Designing a minibinder against a NifU-family protein

The target is the SUF system FeS assembly protein, NifU family, from Thermotogales.

Target sequence: MIYSEFIMDYSKLKKFHGKIENAHKVEEGKNLSCGDEVTLYFLFDGDKIVDVKFEGHGCAISQASTNAMIEQIIGKTKEEAMQIMKNAENMMLGKEFDENILGPIVNFYDVKNYPMRVKCFLLPWKTLELALKSEG

Starting minibinder sequence: GSPEDEFFDEEYYEGSREPLREFFRERGVRDIDSLSDEELRRVYDDLLEKLFDEEDQRRVRRALRELEHIRRFLRRVFRVANQ

All structures and binding outcomes here are computational predictions, and none has been measured.

1. The first candidate swaps Val60 to Leu in the binder's fourth helix. The starting design has no reliable placement on the target, so Val60 has no assignable contacts. Computed binding goes down, and the placement remains too uncertain to suggest why.

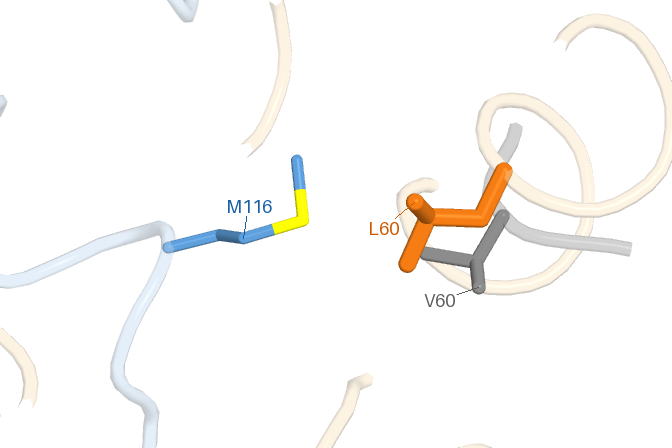
Val60 to Leu with target Met116, showing the old side chain in gray, the new one in orange and the target in blue. In every panel, a dashed line is a polar contact in that particular model; some don't hold up in repeat predictions, and the text doesn't count them.

2. Again from the start, Ser16 to Thr and Glu22 to Arg alter the binder's second helix, where neither residue has a known partner. The pair is predicted to diminish binding. No dependable pose emerges, and the effects of the swaps cannot be separated.

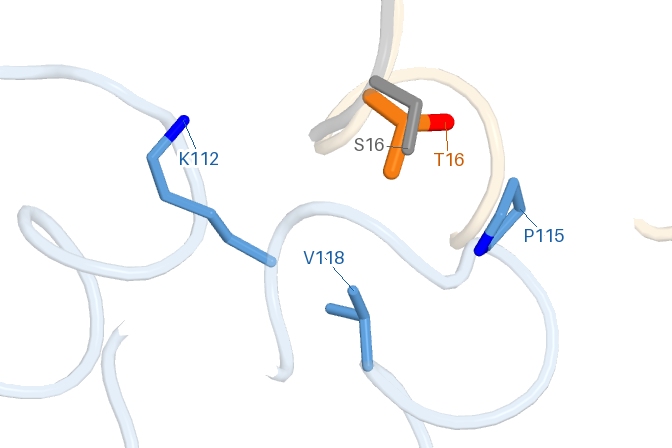
Ser16 to Thr with target Lys112, Pro115 and Val118, the old binder overlaid on the new pose.

3. Binder Ser16 to Glu changes the same unplaced serine on its own. The calculation disfavors it. Glutamate adds length and negative charge, but without a settled pose it is unclear which matters.

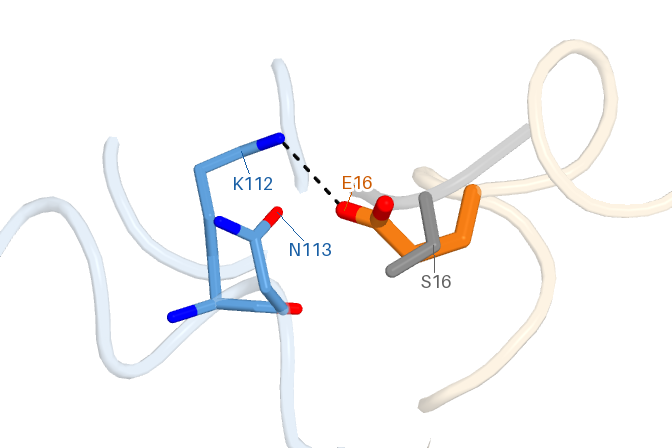
Ser16 to Glu with target Lys112 and Asn113.

4. Glu11 to Met and Gly15 to Val put hydrophobic side chains on the binder's second helix, at positions without defined contacts. Computed binding is about unchanged and the placement stays uncertain, so the starting design is retained.

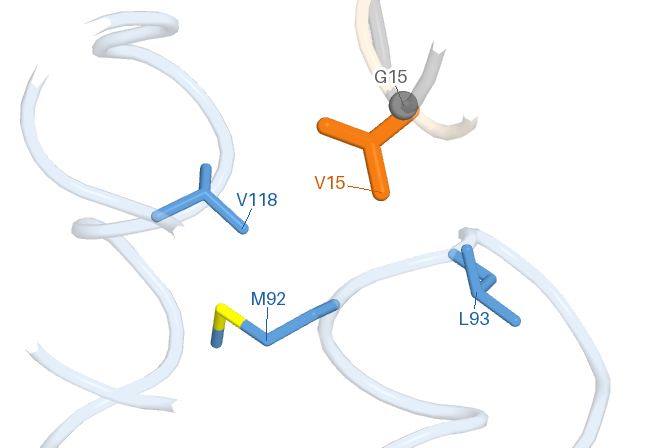
Gly15 to Val with target Met92, Leu93 and Val118, the old binder overlaid on the new pose.

5. This candidate combines Ser16 to Lys with Lys50 to Trp, the latter in the binder's third helix. Neither original residue has an established partner. Computed binding falls, with no trustworthy contacts to implicate either swap.

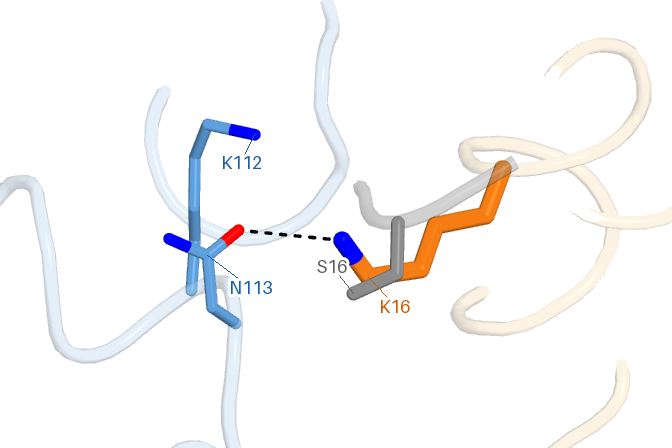
Ser16 to Lys with target Lys112 and Asn113.

6. Binder Gly15 to Glu adds an acidic side chain at a position whose surroundings are still undefined. The swap is predicted to diminish binding, and the unresolved pose offers no explanation.

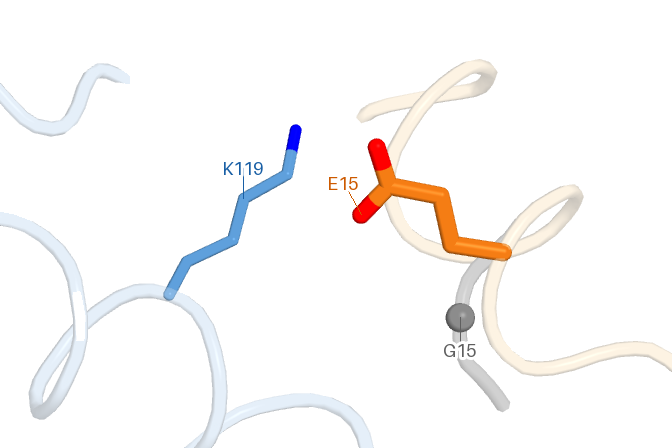
Gly15 to Glu with target Lys119, the old binder overlaid on the new pose.

7. Still from the start, Leu51 to Phe replaces a residue with no assignable contacts in the binder's third helix. Computed binding goes up, making this the best design so far. The binder now has a credible pose, with Phe51 grazing target Asn113, Tyr114 and Pro115. The broad ring may help seat it against this patch, although such light contact is only a partial explanation.

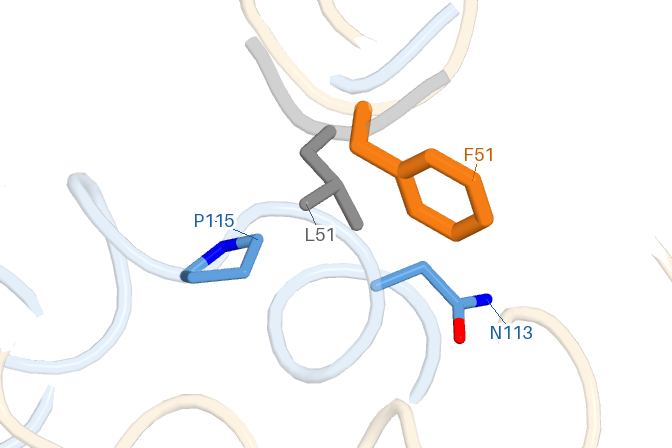
Leu51 to Phe with target Asn113 and Pro115.

8. With Phe51 in place, binder Ser16 to Ala removes a hydroxyl from a residue that hydrogen-bonds to the backbone of target Lys112. The swap is predicted to boost binding greatly and is carried forward. Ala16 only brushes target Lys112 and Asn113. Alanine favors helices and has no polar side chain to strip of water, which may outweigh the lost bond. A preference for small size would also fit the Thr, Glu and Lys results, though those lacked Phe51 and only Glu was tested alone.

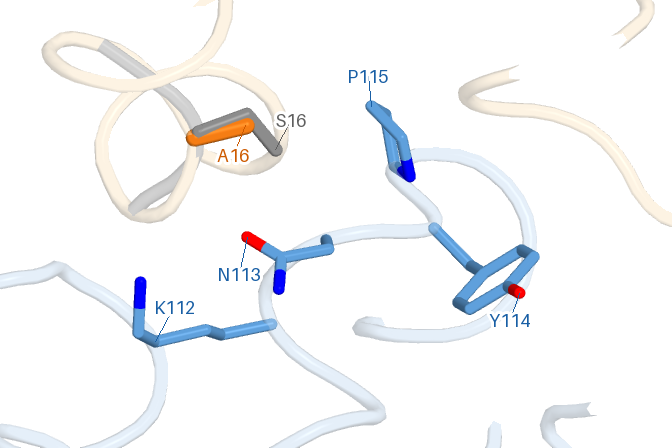
Ser16 to Ala with target Lys112, Asn113, Tyr114 and Pro115.

9. Next come Tyr12 to Ala and Phe78 to Leu. Tyr12, in the binder's second helix, rests against target Val118, Lys119 and Leu122, while Phe78, in its fifth, makes no consistent target contact. The calculation favors the pair, and both join the best design so far. Ala12 sits against target Pro115. Binder Asp9 gains a salt bridge to target Lys119 and binder Glu14 meets target Leu93, while binder Glu11 loses its salt bridge to target Lys126. Removing the bulky tyrosine plausibly lets the helix settle differently, but neither swap can be credited alone.

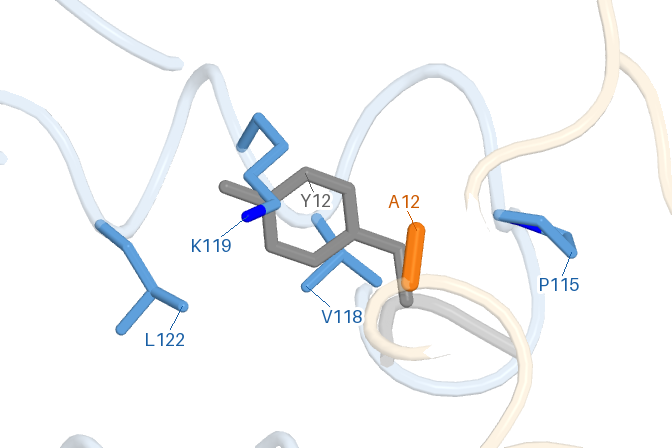
Tyr12 to Ala with target Pro115, Val118, Lys119 and Leu122.

10. Tyr13 to Leu and Phe51 to Ile exchange binder rings for branched side chains. Tyr13, in the second helix, lies against target Pro115, and Phe51 skims target Asn113, Tyr114 and Pro115. Computed binding drops sharply, and the pair is discarded. The binder no longer has a reliable placement. Aromatic rings stack well on proline, so losing one or both may remove an anchor.

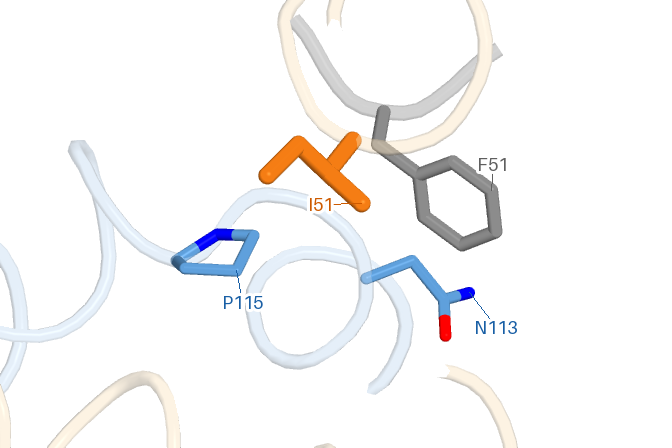
Phe51 to Ile with target Asn113 and Pro115.

11. Glu14 to Leu changes a residue in the binder's second helix that leans on target Leu93. Computed binding holds roughly level, so the swap is not kept. Leu14 touches the same residue, while binder Asp53 loses its packing against target Tyr3. A more hydrophobic partner for Leu93 seems to bring no net benefit.

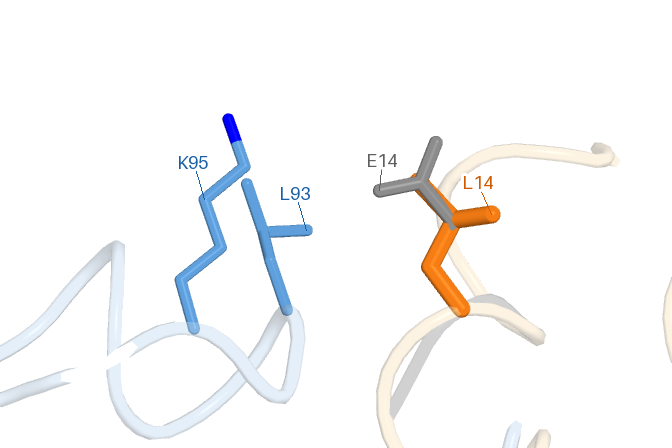
Glu14 to Leu with target Leu93 and Lys95.

12. Tyr13 to Leu is now paired with Pro19 to Leu, also in the binder's second helix. The tyrosine contacts target Pro115, and the proline lightly touches target Lys112 and Asn113. The calculation strongly disfavors this candidate. Leu13 still reaches target Pro115, Leu19 meets target Asn113, and binder Ala12 gains contact with target Val118. However, binder Glu14 and Asp53 lose their packing against target Leu93 and Tyr3, respectively. Both candidates lacking Tyr13 fare badly, suggesting that its ring matters, though neither isolates the swap.

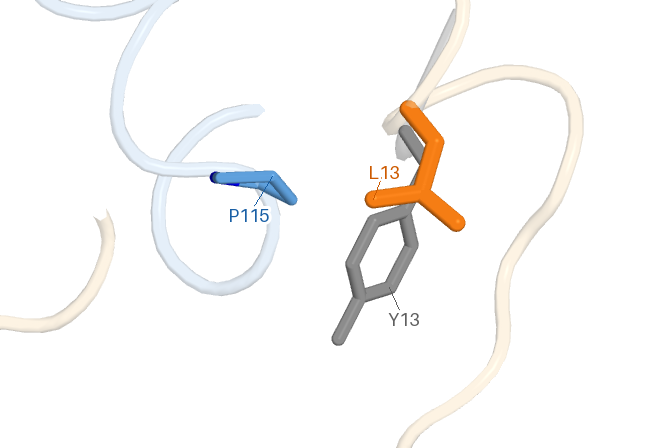
Tyr13 to Leu with target Pro115.

13. Glu55 to Gln neutralizes a residue in the binder's fourth helix that forms a salt bridge with target Arg117. Predicted binding hardly moves, and Glu55 stays. Gln55 hydrogen-bonds to the same arginine. A neutral partner may suffice because binder Asp53 and Asp56 also offer it negative charge.

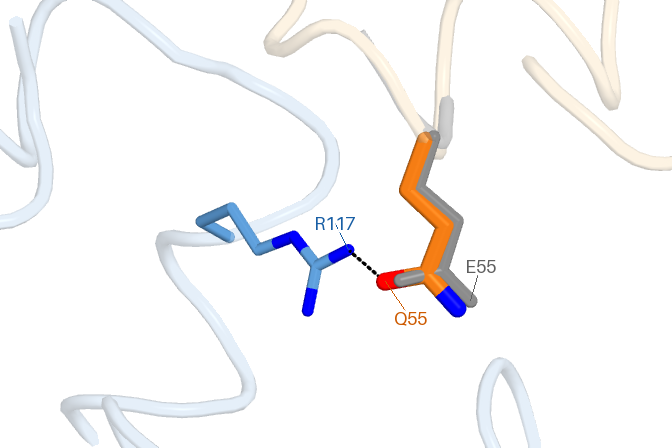
Glu55 to Gln with target Arg117.

14. Asp9 to Ile replaces the binder loop residue that forms a salt bridge with target Lys119. Computed binding goes down, so Asp9 is retained. Ile9 lies against the lysine but cannot pair with its charge. Binder Glu14 and Asp53 again lose their packing against target Leu93 and Tyr3. Binder Glu11 is no longer close to the like-charged target Glu89, but any relief appears insufficient. The salt bridge probably helps position the wider interface.

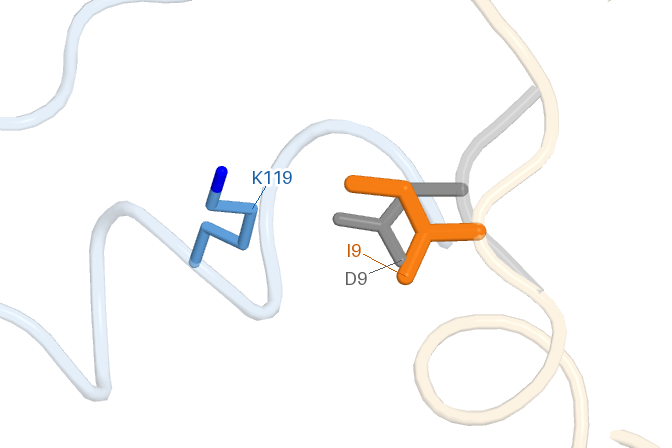
Asp9 to Ile with target Lys119.

15. Binder Glu14 to Met puts a flexible, nonpolar side chain where glutamate meets target Leu93. The calculation shows no clear preference, leaving the best design so far unchanged. Met14 preserves the contact, suggesting that glutamate's nonpolar stem already supplies the useful packing.

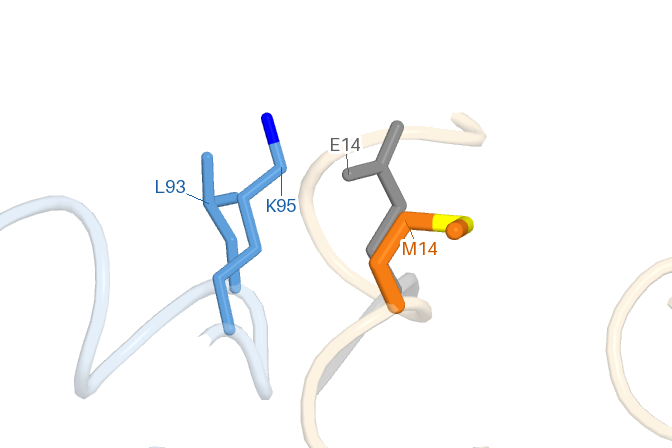
Glu14 to Met with target Leu93 and Lys95.

16. This candidate combines Glu6 to Leu with Glu14 to Leu. Glu6, in the binder's first helix, has no persistent target partner, while Glu14 touches target Leu93. Computed binding stays about the same, and neither swap is adopted. Leu6 finds no lasting contact and Leu14 keeps the existing one, consistent with both positions being tolerant.

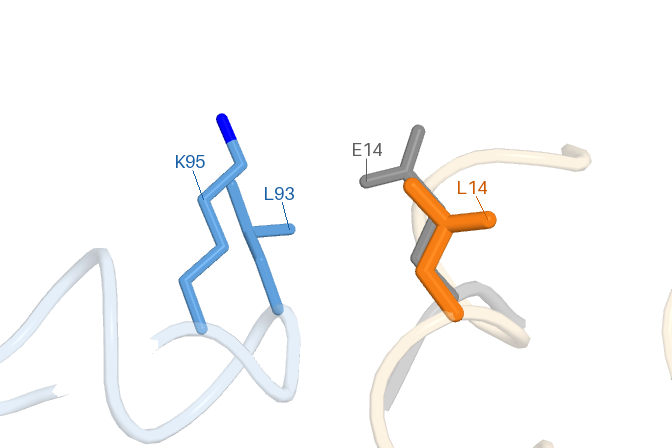
Glu14 to Leu with target Leu93 and Lys95.

The best design overall is candidate 9, which carries Leu51 to Phe, Ser16 to Ala, Tyr12 to Ala and Phe78 to Leu. Its computed binding is far better than that of the start, and its interface is confidently predicted.

Final sequence: GSPEDEFFDEEAYEGAREPLREFFRERGVRDIDSLSDEELRRVYDDLLEKFFDEEDQRRVRRALRELEHIRRFLRRVLRVANQ

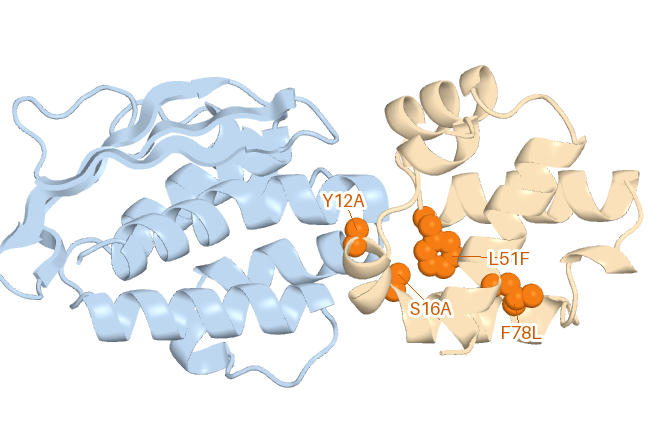
The final complex, with the target in pale blue, the binder in pale orange and side chains that differ from the start as orange spheres.

The predictions favor a binder that covers target Pro115 and Met116 with largely nonpolar side chains and places acids at the neighboring positive charges. Binder Ala12 and Tyr13 lie against the proline, with Phe51 at its edge, while binder Phe7, Phe52 and Asp56 contact the methionine. Binder Asp9 pairs with target Lys119, and binder Asp53, Glu55 and Asp56 pair with target Arg117. Asp53 also hydrogen-bonds to target Tyr3, as the backbone of binder Gly15 does to target Lys112. Binder Glu11 and Glu14 rest on target Leu93.

On the binder, the calculation prefers alanine at 16, phenylalanine at 51 and an acid at 9. Paired swaps suggest a small residue at 12 and an aromatic one at 13. Position 14 accepts Glu, Leu or Met, and position 55 accepts Glu or Gln. The predictions argue against larger or charged residues at 16, glutamate at 15, trading the rings near target Pro115 for branched side chains, and replacing the salt bridge at binder position 9 with hydrophobic contact.